# Fitting a minibinder to the surface of histone H1

A lone tyrosine sits among the lysines and arginines at this site on a fungal histone H1, a protein that helps package DNA. Nearby, a helical stretch displays a valine, an asparagine and a leucine between its positive charges.

Target sequence: MARGSPAKSKKQASPPSHPKYEDMIRDAIVALKERKGSSRQAIKKYILNTYKLPDNAVTNNRLKLAITKGVDKGTFSFVNGKYSS

Starting minibinder, 93 residues long: GSKRKFIAVFDKEENEIVSAYYEDDDDDDDPPVLLIGEYDRENRRLRVSVIVAEYSPELMRLAEEAVAELRRQFPGLNITTEIVTEAEYEAQQ

The two are predicted to dock like this:
């Protein structure tokens, strides 16, 4: 379910509710341990469940962008519809 | 400093173009501006929601810059835009 920080002092931003997207994606790929790589949907399911993120449009699209950014910079590989690290 | 990086992805399965600005290559947080475009193939029209955390002058300026960059990358596409907050966008879904 939603995991949010409560309202806080005016001078301090709320702490992040999750690790960096790149780290969550890497953790998912490693944890899934699929020989031919992991699908985007498998990575998404793992992350939403593991880090208690909402399954909503903004989160899903942020993940999509982060995966693409990781492929562009060489952190992740994308072959035959699957992602590996 | 490095210039902001604009990243755009066309997702054929979802029929969407998703894009965002990021700070430098080392931006590890959520992008300050997220653009979600739903593509209507029949009308060749991209309806873009430009998502910001709040209506601040800085974010409004970044949103306008992001829209301009999106239009430059897809110059033949009929693009309509609406700036919304995350809360507003999710309430509409």
């Amino acid at each position: 379910m939603a995991r949010g920080s409560p309202a806080k002092s005016k001078k301090q931003a709320s702490p992040p509710s999750h690790p960096k997207y790149e780290d969550m994606i890497r953790d998912a790929i490693v944890a899934l341990k699929e020989r031919k790589g992991s699908s985007r949907q498998a990575i998404k399911k793992y992350i939403l469940n593991t880090y208690k993120l909402p399954d909503n449009a903004v989160t899903n699209n942020r993940l999509k962008l982060a995966i693409t950014k990781g492929v562009d910079k060489g952190t992740f590989s994308f072959v035959n519809g699957k992602y590996s690290s | 400093g490095s210039k902001r990086k604009f990243i755009a992805v066309f997702d054929k399965e979802e029929n969407e173009i998703v894009s965002a600005y990021y700070e430098d290559d080392d931006d590890d947080d959520d992008p300050p501006v997220l653009l979600i475009g739903e593509y209507d193939r029949e009308n060749r029209r991209l309806r873009v929601s430009v998502i910001v955390a709040e209506y601040s002058p800085e974010l409004m300026r970044l949103a306008e810059e992001a829209v301009a960059e999106l239009r430059r990358q897809f110059p033949g596409l009929n693009i309509t835009t609406e700036i919304v907050t995350e809360a507003e966008y999710e309430a509409q879904q």

None of these binders was made or assayed, so every structure and binding effect is a prediction. A script chose the replacements, and each variant was compared with the reference, meaning the best design up to that point.

## The binder's tail, acidic loop and third strand

The first variant changed the binder's terminal Gln93 to Asp, and was predicted to bind the target no differently. Gln93 had rested against target Ala57, whereas Asp found no lasting partner, suggesting that this contact contributed little. The starting design remained the reference.

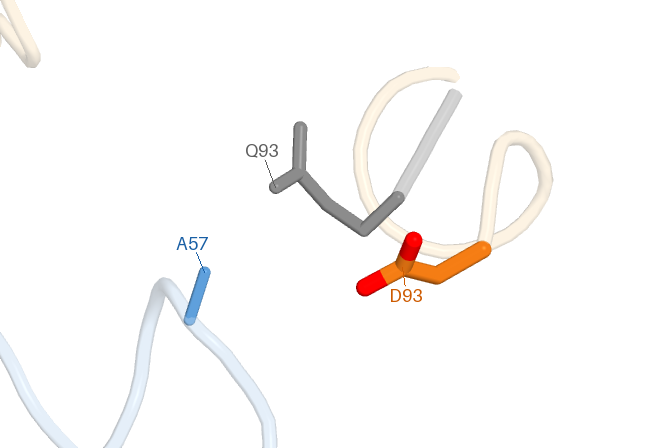
Binder Gln93 to Asp near target Ala57, with the old side chain in gray, the new one in orange and the target residue in blue. Here and below, any dashes link polar atoms that lie close in one sampled model; the text counts only contacts that most of the models share.

With Asp30 to Glu in the binder's acidic loop, the modelled complex held together more tightly than the reference. Asp30 had hydrogen-bonded to target Tyr21 and formed a salt bridge with target Arg62. Glu instead lay against Tyr21 and hydrogen-bonded to target His18, while binder Asp29 also met Tyr21. The extra methylene probably let the carboxylate reach a better position. Glu30 was carried forward.

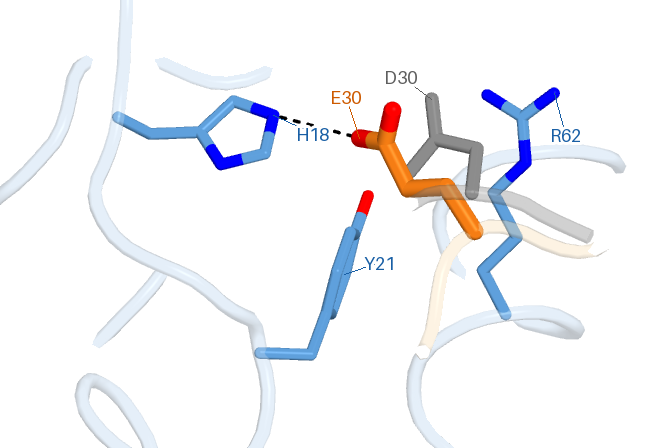
Binder Asp30 to Glu, with target His18, Tyr21 and Arg62.

Think of Glu38 to Pro, in the binder's third strand, as a large downgrade to predicted binding. Glu38 had no persistent contact with the target, yet the variant could not be placed reliably on it. Proline lacks the backbone NH used in strand pairing, so it may have disturbed the sheet behind the interface. Glu38 stayed.

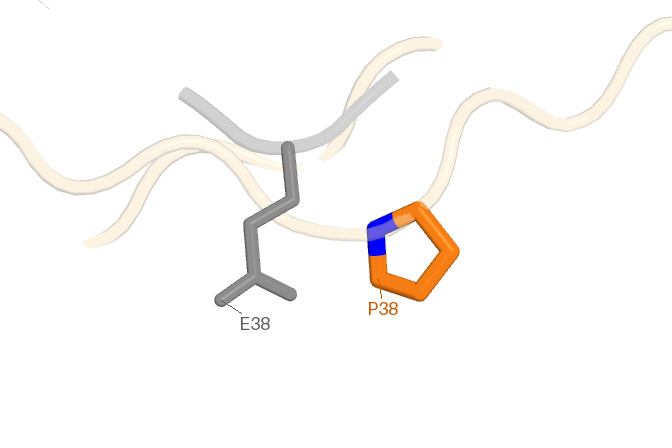
Binder Glu38 to Pro, overlaid on the earlier pose, with no target residue close enough to draw.

Given Asp26 to Trp, the binder was expected to bind worse. The backbone of this loop residue had hydrogen-bonded to target Lys69, and Trp traded that bond for contact with target Leu65 and Lys69. The added bulk may have suited the loop poorly, and the replacement was dropped.

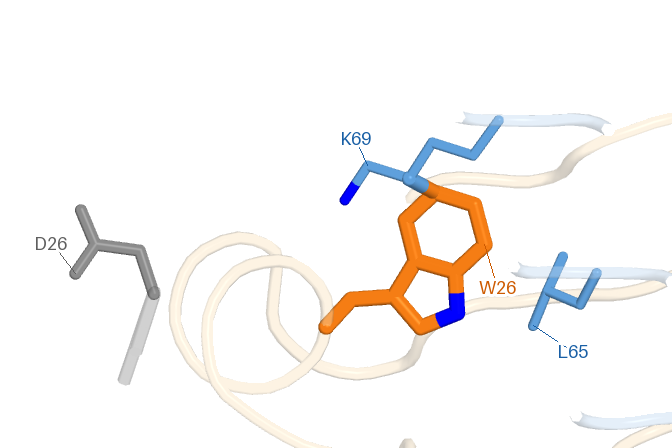
Binder Asp26 to Trp beside target Leu65 and Lys69, with the old binder overlaid on the new pose.

The complex carrying binder Gln93 to Glu was computed to be less tight than the reference. A faint contact with target Ala57 disappeared, while binder Glu14 gained a salt bridge to target Lys64. These contacts do not explain why Glu hurt when Asp had been neutral. Gln93 was retained.

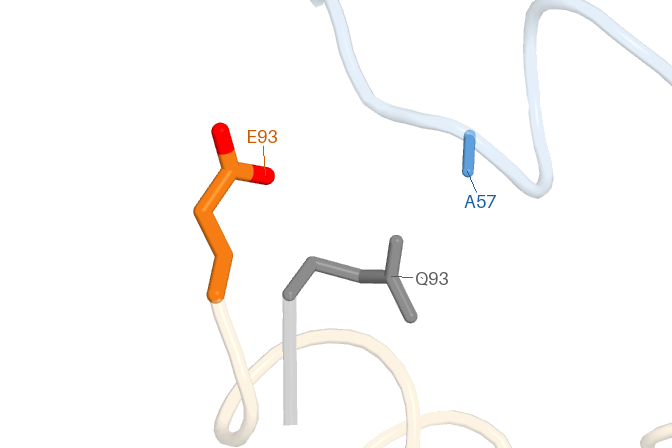
Binder Gln93 to Glu near target Ala57.

Taken together, the binder replacements Asp25 to Asn, Asp26 to Pro and Glu90 to Gln were neutral for predicted binding. Asn25 lost a glancing contact with target Lys69, but Pro26 preserved the backbone hydrogen bond to it. In the binder's second helix, Gln90 gave up hydrogen bonds to the backbone of target Ala57 and Val58 and bonded to target Asn56 instead. Gains and losses may have cancelled, and the reference stood.

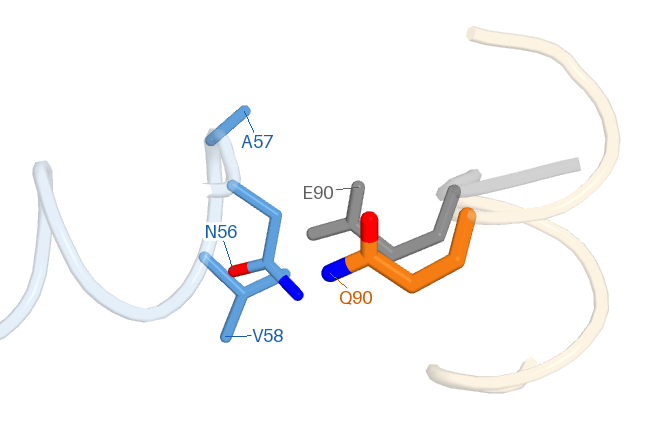
Binder Glu90 to Gln, with target Asn56, Ala57 and Val58.

## The strands facing the target helix

With Val18 to Ser in its second strand, the binder was predicted to bind far better. Valine had sat against target Asn61 and Leu65, and serine kept that contact while adding a hydrogen bond to Asn61. Binder Ile7 also reached Leu65, and binder Asp11 and Glu14 gained contacts with target Lys64. A small hydroxyl side chain plausibly satisfied the asparagine's amide and let the sheet settle closer. This variant became the reference.

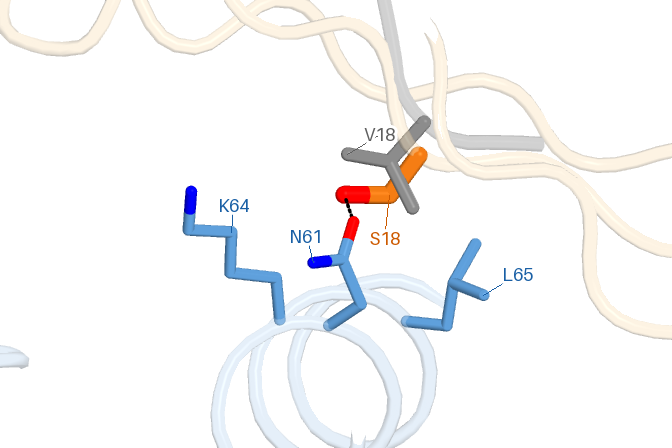
Binder Val18 to Ser, with target Asn61, Lys64 and Leu65.

The modelled complex with binder Tyr22 to Asp was weaker than the reference. The ring had covered target Leu65 and Lys69, whereas Asp formed a salt bridge with Lys69 and no longer reached Leu65. An exposed ion pair may have been poor compensation for nonpolar surface against the lysine's long hydrocarbon stem. The variant was set aside.

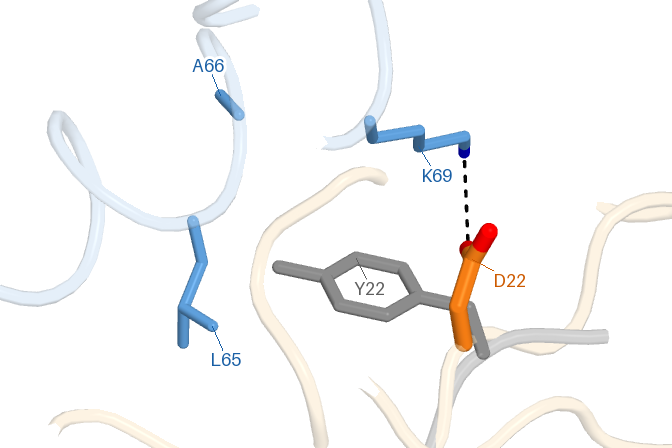
Binder Tyr22 to Asp, with target Leu65, Ala66 and Lys69.

Consider the binder combination of Ile17 to Leu, Tyr22 to Val and Glu90 to Leu an upgrade to computed binding. Leu17 grazed target Asn61, which Ile had not, and Val22 kept contact with target Lys69 while losing Leu65. Leu90 exchanged a hydrogen bond to the backbone of target Val58 for packing against that residue, and stayed beside target Asn56. A better nonpolar fit is plausible, though no single replacement can be credited. All three entered the reference.

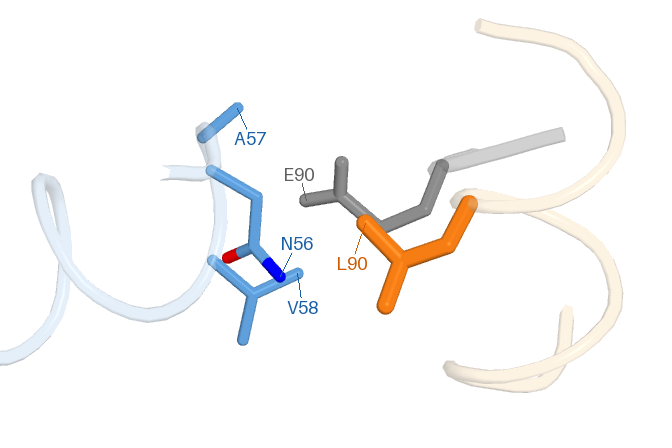
Binder Glu90 to Leu, with target Asn56, Ala57 and Val58.

Once given Ile7 to Glu, Glu16 to Ile and Leu17 to Ile, the binder was expected to hold the target less well. Ile7 had nestled against target Leu65, Thr68 and Lys69, but Glu sat near the like charge of target Asp72. Ile16 lost the glutamate's hydrogen bond to target Asn61 and salt bridge to target Lys64, and Ile17 no longer brushed Asn61. Both repulsion and lost polar contacts could have contributed. None of these replacements was kept.

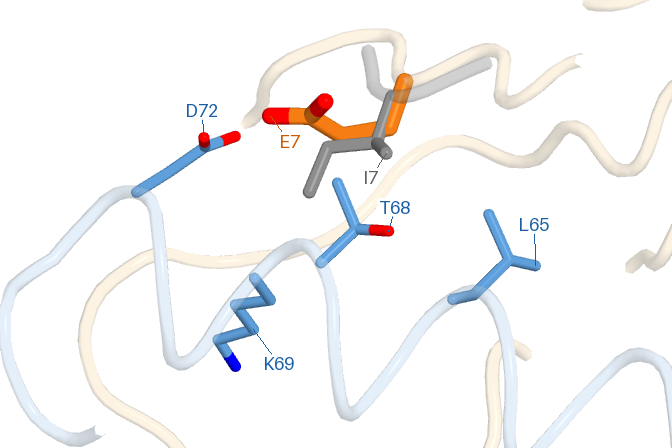
Binder Ile7 to Glu, with target Leu65, Thr68, Lys69 and Asp72.

## The acidic loop and its neighboring strands

The complex with binder Ser19 to Glu, Glu30 to Asp and Glu86 to Asp was predicted to be far weaker than the reference. Position 19 moved its light contact from target Leu65 to Thr68. Asp30 kept target Tyr21 but lost His18 and Arg62, and Asp86 lost the salt bridge to Arg62. The binder shifted, and its Asp11 parted from target Arg40 and Lys64. The shorter acids may have lacked reach, though the replacements were not separated here. The reference was unchanged.

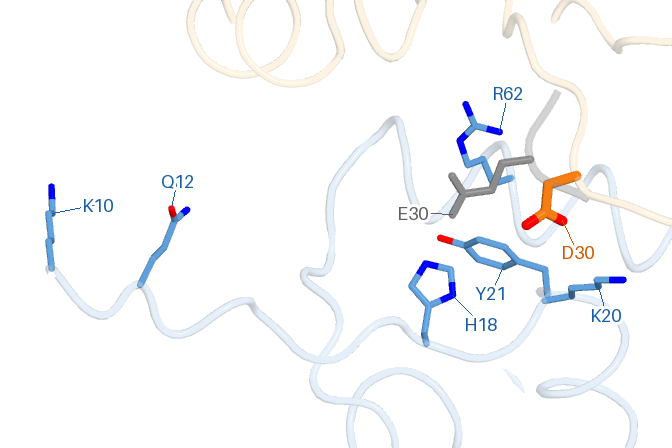
Binder Glu30 to Asp, with target residues including His18, Lys20, Tyr21 and Arg62.

Binder Glu30 to Leu amounted to a large downgrade in modelled binding. Leucine touched target Tyr21, Arg62, Leu65 and Ala66, but could not hydrogen-bond to His18. Broader nonpolar contact apparently could not replace a well-placed carboxylate in these basic surroundings, so Glu30 stayed.

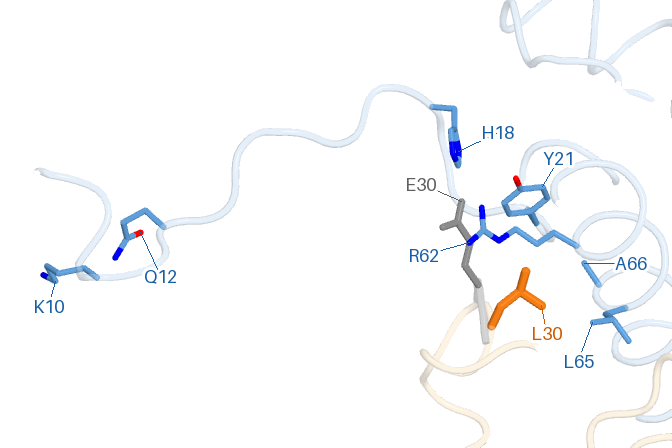
Binder Glu30 to Leu, with target residues including His18, Tyr21, Arg62, Leu65 and Ala66.

When the binder received Asp24 to Trp, it was predicted to bind far worse. Asp24 had only skimmed target Lys69 and Lys73, whereas Trp leaned on Lys69 in a shifted pose. Despite new contacts elsewhere, binder Ile7 left target Leu65 and Thr68, and binder Lys5 lost its salt bridge to target Asp72. Accommodating the ring may have displaced the first strand. The variant was discarded.

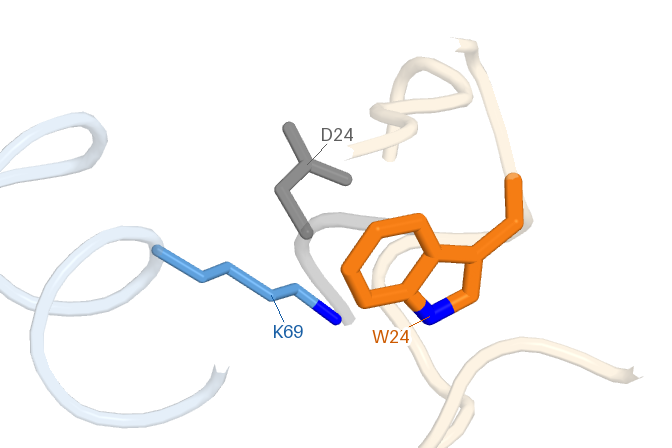
Binder Asp24 to Trp beside target Lys69, with the old binder overlaid on the new pose.

With Val9 to Tyr in the binder's first strand, the computed complex was less tight than the reference. Tyrosine turned marginal contacts with target Lys64 and Thr68 into fuller ones, but binder Lys5 lost target Asp72 and binder Ile36 lost target Val58. The larger side chain perhaps acted as a wedge, and Val9 was retained.

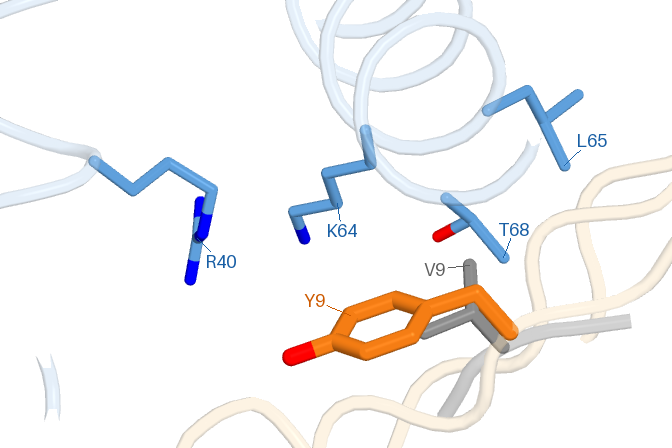
Binder Val9 to Tyr, with target Arg40, Lys64, Leu65 and Thr68.

Think of binder Glu23 to Lys as neutral for predicted binding. Both residues hydrogen-bonded to target Lys69 through their own backbone, which probably explains why reversing the charge was tolerated. The reference kept Glu23.

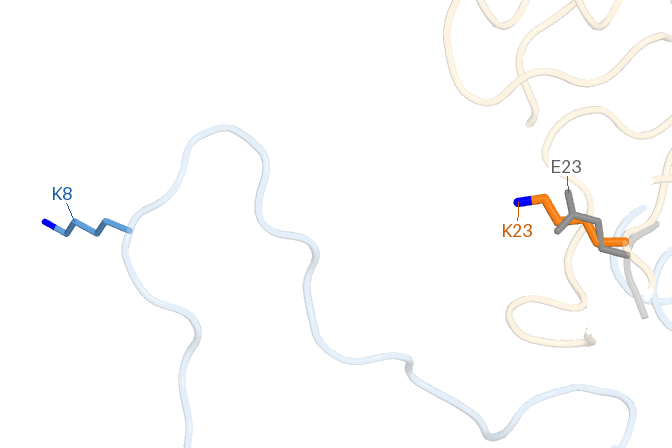
Binder Glu23 to Lys, with target Lys8.

Given Glu30 to Trp, the binder was expected to bind far worse. The pose moved, and Trp lay against target Arg3 and Arg62, without the glutamate's contacts to target His18 and Tyr21. As with Asp and Leu, the missing His18 hydrogen bond was a likely factor. Glu30 again stayed.

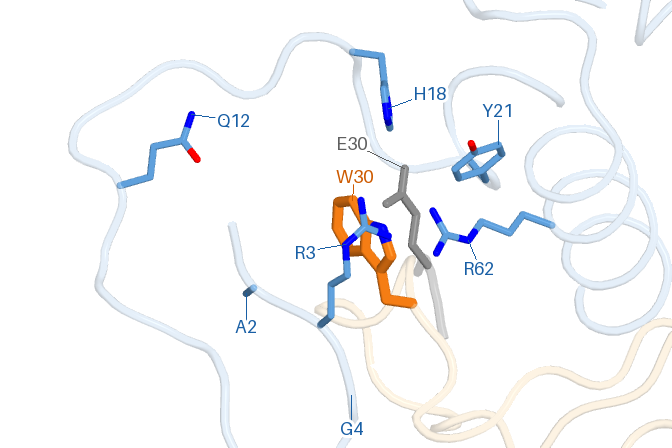
Binder Glu30 to Trp, with target residues including Arg3, His18, Tyr21 and Arg62.

## Around the target's arginines and Val58

The complex with binder Asp11 to Gln, Asp26 to Glu and Ile36 to Ser was modelled as much weaker than the reference. Gln11 lost the salt bridges to target Arg40 and Lys64. Ser36 only grazed target Asn61, where Ile had fitted against both Val58 and Asn61. Position 26, unengaged in the reference, gained a backbone hydrogen bond to target Lys69. Lost charge pairing and lost packing were both plausible causes, and the set was rejected.

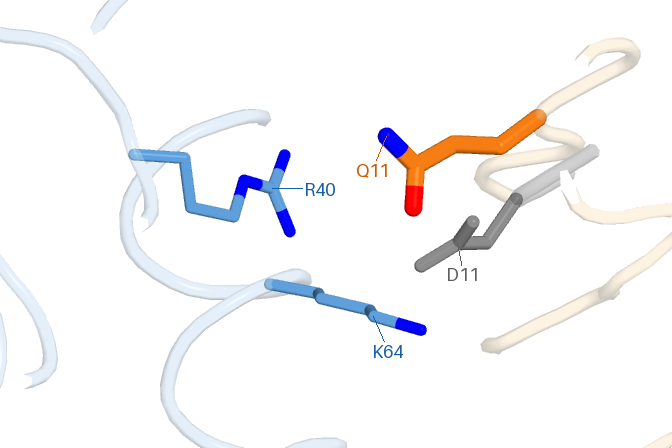
Binder Asp11 to Gln, with target Arg40 and Lys64.

Glu86 to Asn, in the binder's second helix, counted as a large downgrade to predicted binding. Glutamate had rested on target Val58 and paired with target Arg62, while the shorter, neutral Asn retained just a trace of the Val58 contact. Charge and reach probably both mattered, so Glu86 remained.

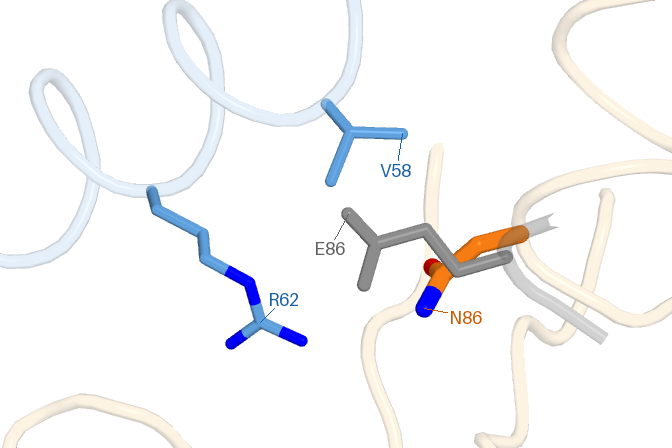
Binder Glu86 to Asn, with target Val58 and Arg62.

## The whole interface

The best design carried Ile17 to Leu, Val18 to Ser, Tyr22 to Val, Asp30 to Glu and Glu90 to Leu. It was predicted to bind far better than the starting design, with a confidently modelled interface.

Final sequence: GSKRKFIAVFDKEENELSSAYVEDDDDDDEPPVLLIGEYDRENRRLRVSVIVAEYSPELMRLAEEAVAELRRQFPGLNITTEIVTEAEYLAQQ

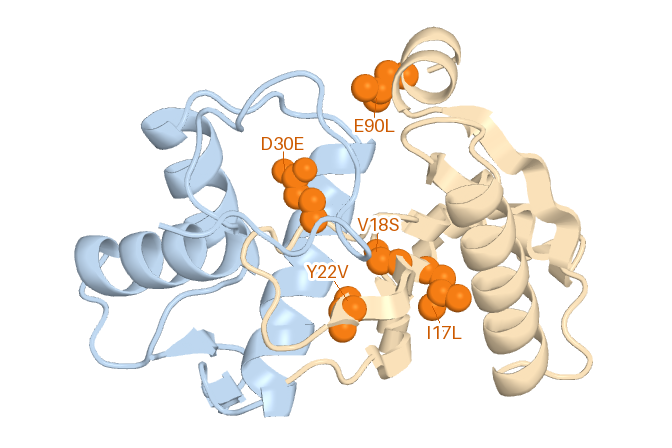
The final complex, with the target in pale blue, the binder in pale orange and the side chains that differ from the start as orange spheres.

The predictions most clearly favored well-placed polar side chains on the binder: a small hydroxyl at position 18 for target Asn61, a glutamate at 30 for target His18 and Tyr21, and another at 86 for target Arg62. They also supported keeping binder Asp11 and Glu16 near target Lys64, although those were changed only in combinations.

Between these polar contacts, the favored design used moderately sized nonpolar residues. Binder Ile7 and Val22 met the target stretch from Leu65 to Lys69, while binder Leu34, Ile36, Tyr89 and Leu90 gathered around target Val58. Their individual contributions were less certain.

The predictions argued against tryptophan at binder positions 24, 26 and 30, tyrosine at 9, proline at 38, aspartate at 22 and glutamate at 93, and against shortening or neutralizing the glutamates at 30 and 86. Even on this lysine-rich target, extra negative charge did not reliably improve predicted binding, and neither did extra bulk. The favored side chains matched a particular partner in both length and chemistry.